Target, a cysteine methyltransferase from Thermotogae (possibly one domain of it): MGGKSSLYKRIYETVRRVPRGKVATYGQIANIVGCTPRMVGFALAALKADDVPWHRIVNSKGTISLKDSDWGVIQRQMLEDEGIEFNEKKIDLARFGWQGDEY

Starting binder, a nanobody (VHH): DVQLVESGGGLVQPGGSLRLSCAASESLFSIIVMAWYRQGPGEQRELVAVITISGITYYADSVKGRFTISRDNAKNMVYLLMSNLRPEDTAVYYCNRRNRDPWGQGTQVTVSS

Co-folded model of the target and the binder:
């Protein structure tokens, strides 16, 4: 049965594949899953699973999209702990971007 | 689903200390963030502290240097050590993941001279 529940599970499974030390964009996840970047955002906002690395998802500019400054700061700290480097607010997606089909 | 039960609150004088405990019904090993929140009288619930699975911590500015969050994954416990307590720390304290329903009952901390 297709639907939002099945779509969200596919989004979460795709996000789980983003390895430590890499990031993916909302659009990259959306392209793999066959949905929109907004749907990826909604799925991550509705996330109930505790083991999905939501912190590894950034916008197409390579910046953190979270509006809540507390959780945005936490997301940055989690990424820095994984070895990701920021130039001010931006991550170099050429260096730190996930390829999407690595095994 | 993980059940979270807060305890350790009480009445303390300004400058006093308390340690809050959060007991989880299941293993914490896969839970990437745990947090403490608080809600004062007539206020919105606010984030107090976060600890990640890798041990990264975050504190609200109002509690930095006074509060310490920790987790003991083997005991399925999260702690908040509160030192140098002030009247404005009076609140119901909740532990949770990243702001998720449902919330526990919380534990009351009252700081009063």
């Amino acid at each position: 049965m297709g639907g939002k529940s099945s779509l969200y599970k596919r989004i979460y499974e795709t996000v789980r594949r983003v390895p430590r030390g890499k990031v993916a964009t909302y659009g990259q996840i959306a392209n793999i899953v066959g949905c929109t970047p907004r749907m990826v955002g909604f799925a991550l906002a509705a996330l109930k699973a505790d083991d999905v690395p939501w912190h590894r998802i950034v916008n197409s500019k390579g910046t953190i999209s979270l509006k809540d400054s507390d959780w945005g700061v936490i997301q940055r700290q989690m990424l820095e702990d994984e070895g990701i480097e920021f130039n001010e607010k931006k991550i170099d997606l050429a260096r730190f971007g996930w390829q999407g089909d690595e095994y | 689903d993980v059940q979270l039960v807060e305890s350790g609150g009480g009445l303390v004088q300004p400058g006093g200390s308390l340690r809050l405990s959060c007991a989880a019904s299941e293993s914490l090993f896969s839970i990437i963030v745990m947090a403490w929140y608080r809600q004062g009288p007539g206020e919105q619930r606010e984030l107090v502290a976060v600890i990640t699975i890798s041990g990264i911590t975050y504190y609200a500015d109002s509690v930095k240097g006074r509060f310490t969050i920790s987790r003991d994954n083997a005991k399925n416990m999260v702690y908040l050590l509160m030192s140098n307590l002030r009247p404005e720390d009076t609140a119901v304290y909740y532990c949770n993941r990243r702001n998720r329903d449902p919330w526990g009952q919380g534990t009351q901390v009252t700081v009063s001279s």

The target site comprised helical residues Trp54, His55, Asp70, Trp71, Val73, Ile74, Gln77, Met78 and Asp81, together with loop residues Arg20, Lys48 to Pro53, and Leu66. Numbering is sequential along each chain and follows no antibody scheme. All structures and binding effects described here were computed, not measured. Each mutant was built on and compared with the incumbent, the best design up to that point.

## Mutant 1

Ser30Asp+Ile31Leu+Ile56Pro+Arg100Leu altered all three CDRs. Ser30 had grazed target Asp50 and Asp51, Ile31 had packed on Asp50, and Ile56 on Asp81. Arg100 had formed a salt bridge with target Asp50, lain against Lys48 and hydrogen-bonded to its backbone.

Much weaker binding was predicted. Leu100 only brushed target Leu47, Pro56 scarcely reached Asp81, and binder Ser54 lost its hydrogen bond to Asp81. Binder Arg97 gained a bond to the target Lys48 backbone. The lost polar contacts may have mattered, but no substitution was isolated.

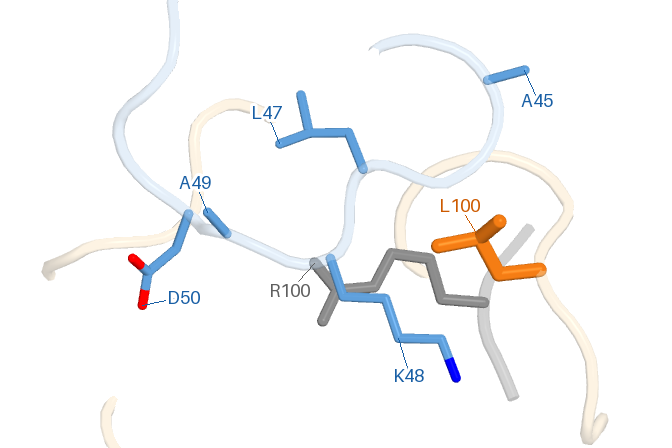
Arg100Leu beside target Leu47, Lys48 and Asp50, with the old side chain gray, the new one orange and target residues blue. Each close-up shows one of several predicted models, with close polar atoms joined by dashes; a bond that most other predictions lack is treated as absent in the text.

## Mutant 2

Tyr58Trp replaced a CDR2 residue that hydrogen-bonded to target Asp70 and packed against Asp70, Val73 and Ile74.

The model indicated essentially unaltered binding, and the incumbent stayed. Trp58 still lay against target Asp70 and Ile74, but the hydrogen bond and Val73 contact disappeared, as did the contact of binder framework Leu47 with Asp70. The broader ring may have compensated.

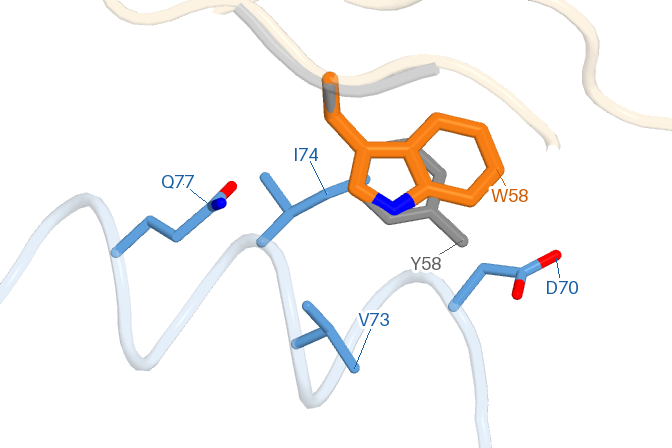
Tyr58Trp with target Asp70, Val73, Ile74 and Gln77.

## Mutant 3

Arg100Lys exchanged the CDR3 residue that engaged target Lys48 and Asp50.

Swapped into the incumbent, it left predicted binding about the same and was not retained. Lys100 kept the salt bridge and both Lys48 contacts, and also hydrogen-bonded to the target Ala49 backbone. Either long, positive side chain apparently suited this loop's carboxylate and backbone carbonyls.

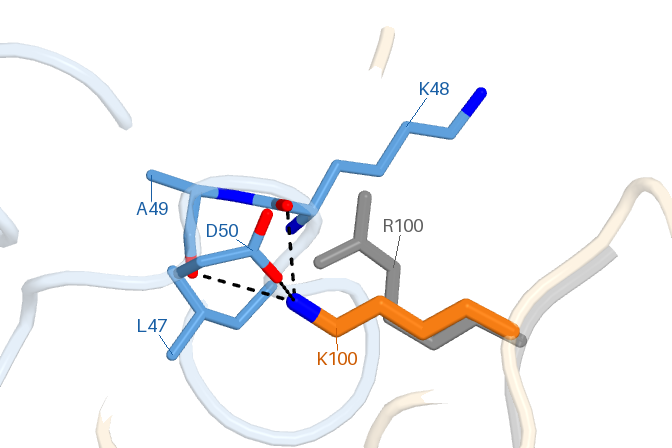
Arg100Lys with target Lys48, Ala49 and Asp50.

## Mutant 4

Ser30Asp+Ile56Leu+Tyr58His+Arg98Asn changed the residue near target Asp50 and Asp51, two CDR2 contacts with the Asp70 to Asp81 stretch, and CDR3 Arg98, which had rested on target Trp54 and Trp71.

The combination appeared highly detrimental to modelled binding. His58 reproduced the tyrosine's contacts and Leu56 added target Gln77, but Asn98 hardly reached either tryptophan. Arginine's long, flat, cationic side chain suits aromatic faces, so its removal was one possible cause. Placing Asp30 near two target aspartates was another.

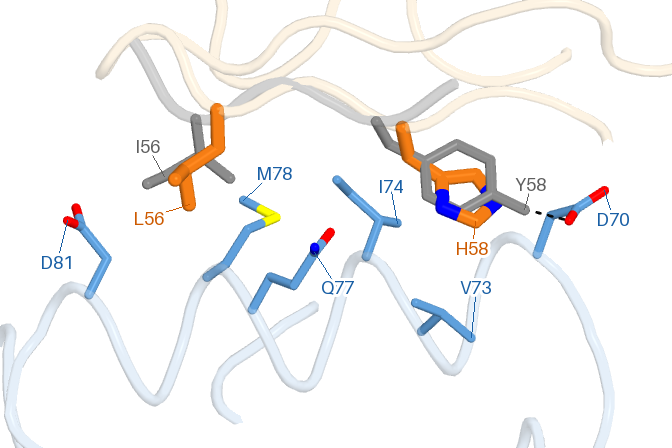
Tyr58His and Ile56Leu with target Asp70, Ile74, Gln77 and Asp81.

## Mutant 5

Ile31Thr+Ser54Asn+Tyr58Phe+Arg97Tyr replaced residues that had, respectively, packed on target Asp50, hydrogen-bonded to Asp81, hydrogen-bonded to Asp70 and formed a salt bridge with Asp50.

This mutant was expected to bind far worse. No reliable pose emerged, so its contacts could not be assessed. Altering three polar partners of target aspartates at once may have been too disruptive.

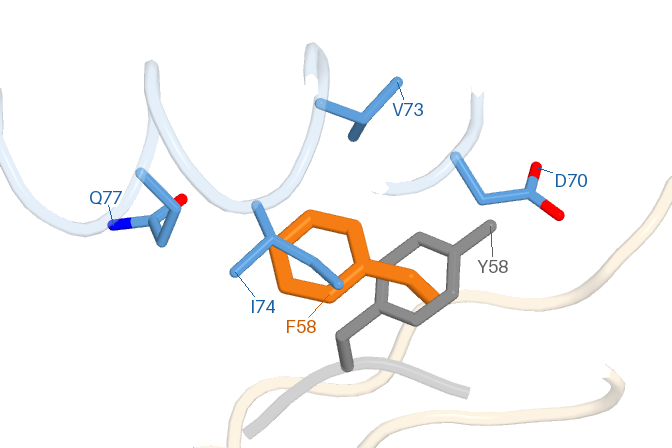
Tyr58Phe with target Asp70, Val73, Ile74 and Gln77.

## Mutant 6

Ile31Leu, in CDR1, replaced a side chain packed against target Asp50 with its isomer.

With this substitution in place, the binder was computed to bind much more weakly. Leu31 still packed on target Asp50, so the contacts did not explain the drop. Isoleucine branches closer to the backbone and may have helped shape the loop. This substitution alone could have accounted for the result of mutant 1.

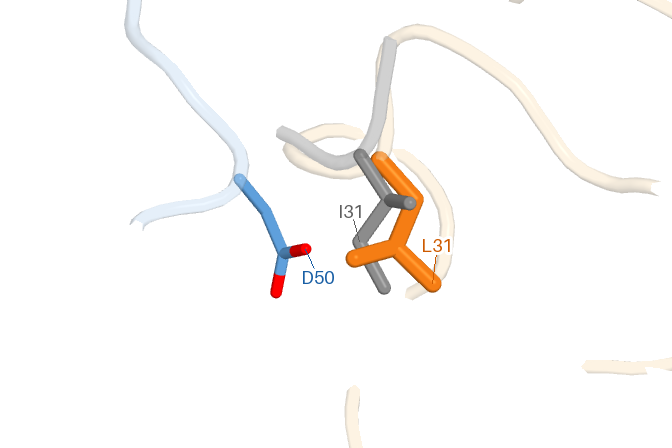
Ile31Leu with target Asp50.

## Mutant 7

Ser30His+Val33Met+Tyr58Arg+Arg100Met included a change at CDR1 Val33, which had packed on target Trp71 and Met78. The other three residues had lain near target Asp51, Asp70 and Lys48, respectively.

Predicted binding fell far below that of the incumbent, and the binder could not be placed with confidence. Crowding at position 33, the lost ring at 58 and the lost charge at 100 were all possible contributors.

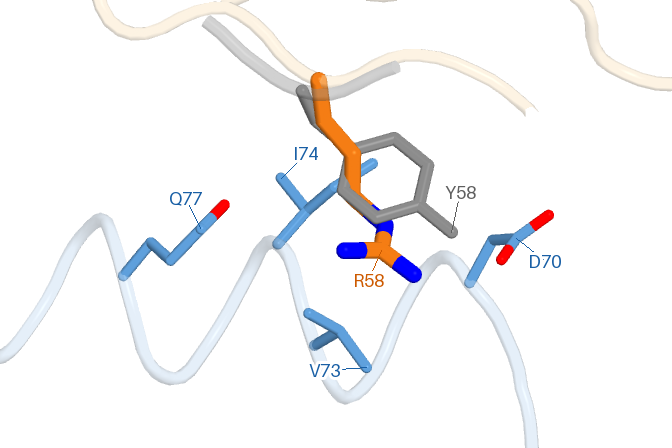
Tyr58Arg with target Asp70, Val73, Ile74 and Gln77.

## Mutant 8

Val33Phe+Arg97Ile+Arg98Tyr+Arg100Glu replaced the valine facing target Trp71 and Met78, the arginine on Trp54 and Trp71, and both arginines paired with Asp50.

The model indicated severely impaired binding and gave no dependable pose. Removing three positive charges and adding a negative one plausibly clashed with the acidic target loop, although the bulkier Phe33 may also have interfered.

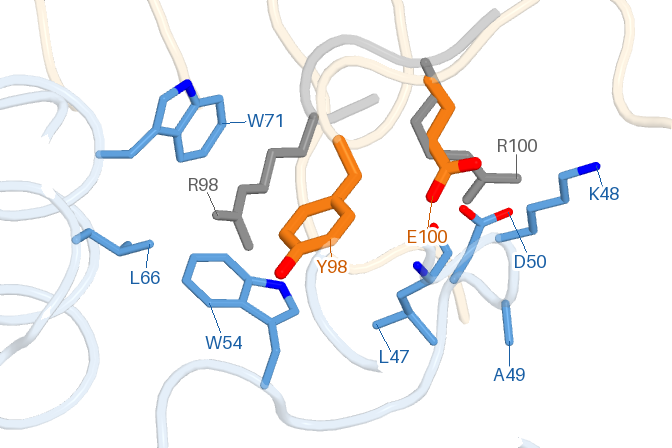
Arg100Glu and Arg98Tyr laid onto the earlier design's pose, with target Lys48, Asp50, Trp54 and Trp71.

## Mutant 9

Tyr58Gln put a flexible amide in place of the ring that contacted target Asp70, Val73 and Ile74.

Introduced into the incumbent, it sharply reduced predicted binding and left the pose uncertain. Glutamine can form hydrogen bonds, whereas tryptophan had been tolerated without one. The position therefore seemed to depend more on a broad packing surface.

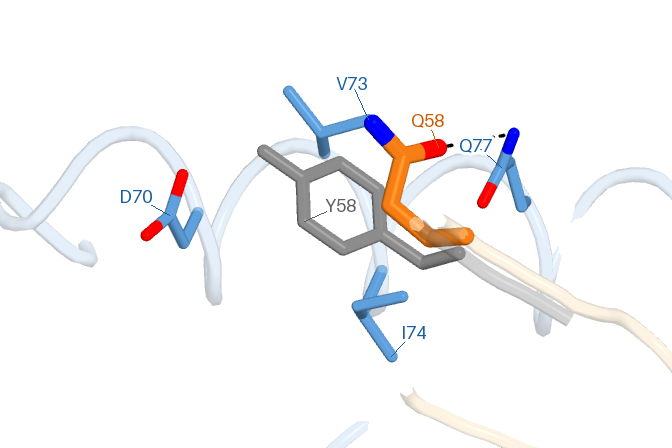
Tyr58Gln with target Asp70, Val73, Ile74 and Gln77.

## Mutant 10

Ser30Pro+Ile56Thr+Arg98Glu+Arg100Phe altered binder residues that had, respectively, skirted target Asp50 and Asp51, packed on Asp81, rested on Trp54 and Trp71, and engaged Lys48 and Asp50.

The set appeared very harmful to computed binding, and no trustworthy pose was obtained. The loss of positive charge from CDR3 was a plausible cause, but could not be separated from the other changes.

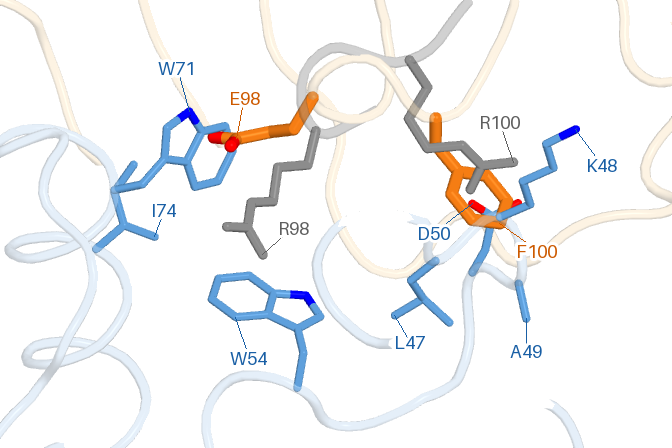
Arg98Glu and Arg100Phe laid onto the earlier design's pose, with target Lys48, Asp50, Trp54 and Trp71.

## Mutant 11

Tyr58Val placed a small hydrophobic residue where the ring had covered target Asp70, Val73 and Ile74.

The mutant was expected to bind much worse. Val58 reached only target Ile74, suggesting that hydrophobicity was insufficient without the size to span this helical surface.

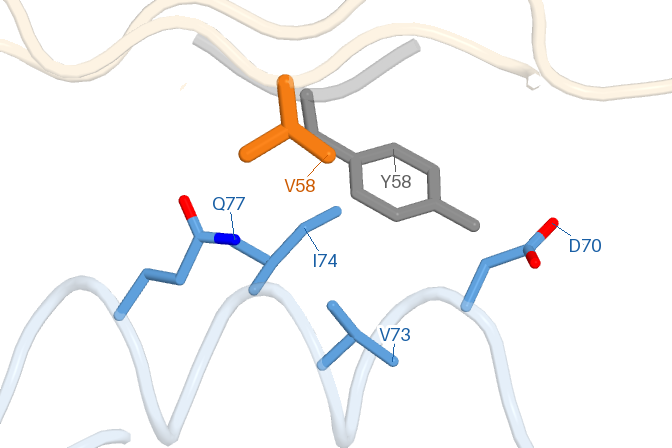
Tyr58Val with target Asp70, Val73, Ile74 and Gln77.

## Mutant 12

Tyr58Arg, now on its own, introduced a positive charge where tyrosine had hydrogen-bonded to target Asp70.

With it in place, modelled binding was far weaker. Arg58 packed on target Val73 and Ile74 but formed no salt bridge with Asp70, while binder Ile56 gained contact with Met78. Length and charge apparently could not replace an aromatic ring.

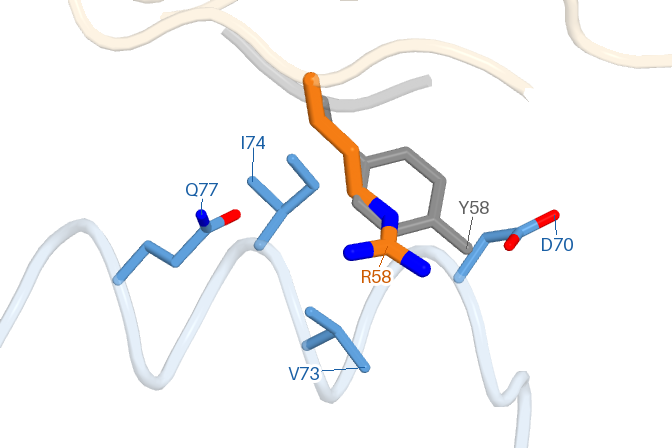
Tyr58Arg with target Asp70, Val73, Ile74 and Gln77.

## Mutant 13

Ile56Val removed one carbon from the CDR2 side chain that packed on target Asp81.

Stronger binding was predicted, and this mutant became the incumbent. Val56 contacted target Gln77 as well as Asp81, perhaps because the shorter branched side chain settled more closely against the helix. Leu56 had also reached Gln77 in mutant 4, but the accompanying substitutions obscured its effect.

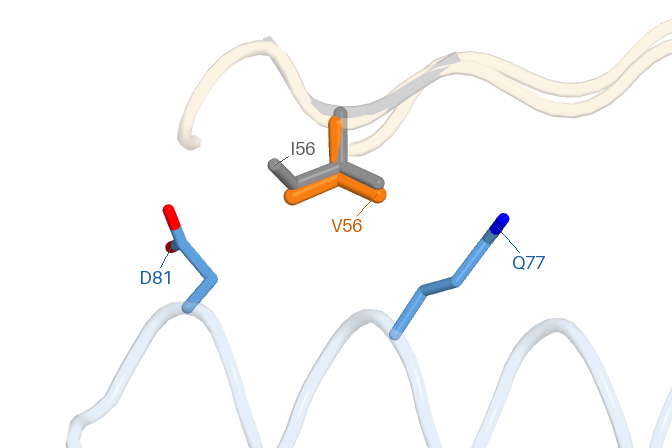
Ile56Val with target Gln77 and Asp81.

## Mutant 14

Leu28Ile+Ser30Gly+Thr52Ser+Tyr58Trp was built on the Val56 incumbent. Leu28 had made no stable target contact, Ser30 had grazed target Asp50 and Asp51, Thr52 had packed on Met78, and Tyr58 had engaged Asp70, Val73 and Ile74.

The model indicated improved binding, and all four substitutions were carried forward. Positions 28, 30 and 52 showed unchanged contacts, and Trp58 packed on target Asp70 and Ile74. Binder Val33 gained target Trp54, while binder Leu47 lost Asp70. The smaller residues may have allowed a closer fit, but none could be credited individually, and Tyr58Trp alone had been neutral earlier.

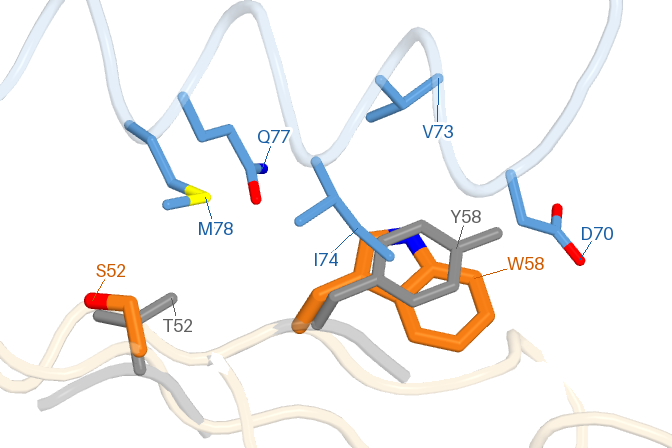
Tyr58Trp and Thr52Ser with target Asp70, Ile74 and Met78.

## Mutant 15

Gly55Glu added an acidic side chain at a CDR2 position with no persistent target contact.

Placed in the incumbent, it did not appreciably alter predicted binding and was not kept. Glu55 likewise made no stable contact, which probably explained the tolerance. Neighboring binder Ser54 switched its hydrogen bond from target Asp81 to Arg20.

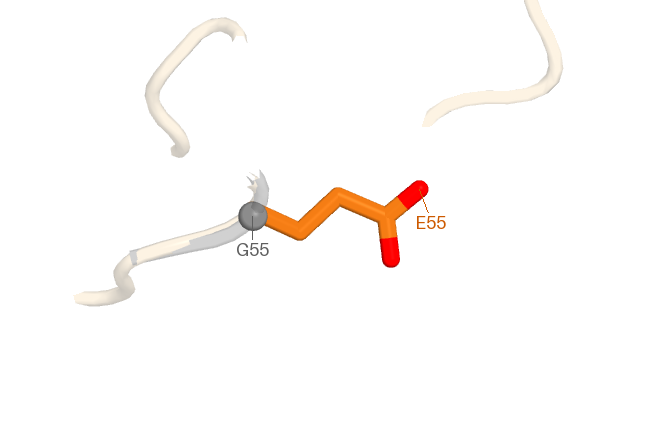
Gly55Glu, with no target residue close enough to be drawn.

## Mutant 16

Gly30His+Trp58Ser+Arg97Lys+Arg100Lys replaced the glycine bordering target Asp50 and Asp51, the ring on Asp70 and Ile74, and both arginines paired with Asp50.

The combination appeared strongly detrimental to predicted binding, and the incumbent stayed. His30 packed on target Asp51, Lys97 kept its salt bridge, and binder Leu47 regained Asp70. However, Ser58 reached only Ile74, and Lys100, unlike in mutant 3, merely hydrogen-bonded to the target Leu47 backbone. Loss of the ring was a likely contributor, given the earlier single substitutions, but was not isolated here.

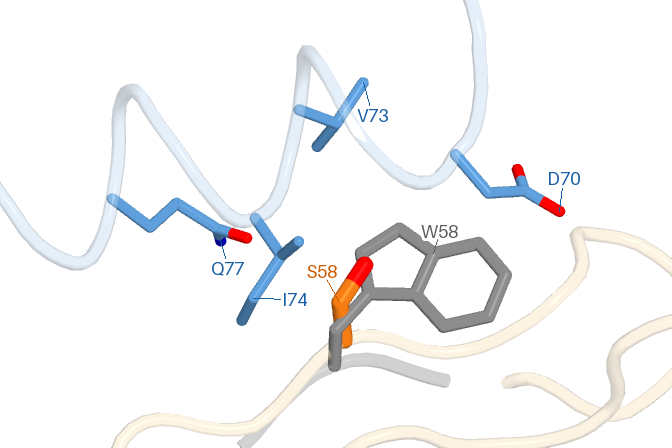
Trp58Ser with target Asp70, Val73, Ile74 and Gln77.

## Final design and interface preferences

The best design overall was mutant 14: DVQLVESGGGLVQPGGSLRLSCAASESIFGIIVMAWYRQGPGEQRELVAVISISGVTWYADSVKGRFTISRDNAKNMVYLLMSNLRPEDTAVYYCNRRNRDPWGQGTQVTVSS

It carried Leu28Ile+Ser30Gly+Thr52Ser+Ile56Val+Tyr58Trp relative to the start, was predicted to bind better, and had a confidently modelled interface.

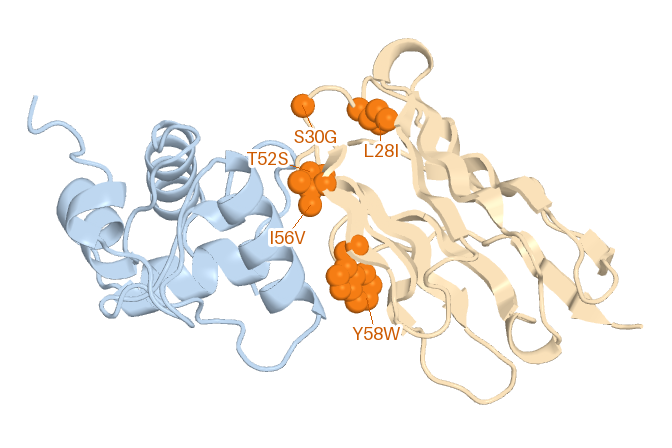
The final complex, with the target pale blue, the binder pale orange and side chains that differ from the start shown as orange spheres.

Against the target's acidic loop, the predictions favored positive charge at binder positions 97 and 100, both paired with Asp50. Lysine was tolerated at 100 when introduced alone. Isoleucine was preferred to leucine at 31, and binder Ile32 anchored the loop through a backbone hydrogen bond to Asp50 and packing on Asp51, Val52 and Pro53.

The target's hydrophobic patch of Trp54, Trp71, Ile74 and Met78 was covered by binder Val33, Leu47, Val50, Ser52 and Arg98, none of which was varied alone. Along the adjoining helical surface, the predictions favored a large aromatic residue at 58, either tyrosine or tryptophan, and valine over isoleucine at 56, with binder Ser54 hydrogen-bonded to target Asp81.

The clearest substitutions to avoid were leucine at binder position 31 and glutamine, valine or arginine at 58. Removing CDR3 positive charge or enlarging Val33 also accompanied large predicted losses, although only in combination with other substitutions.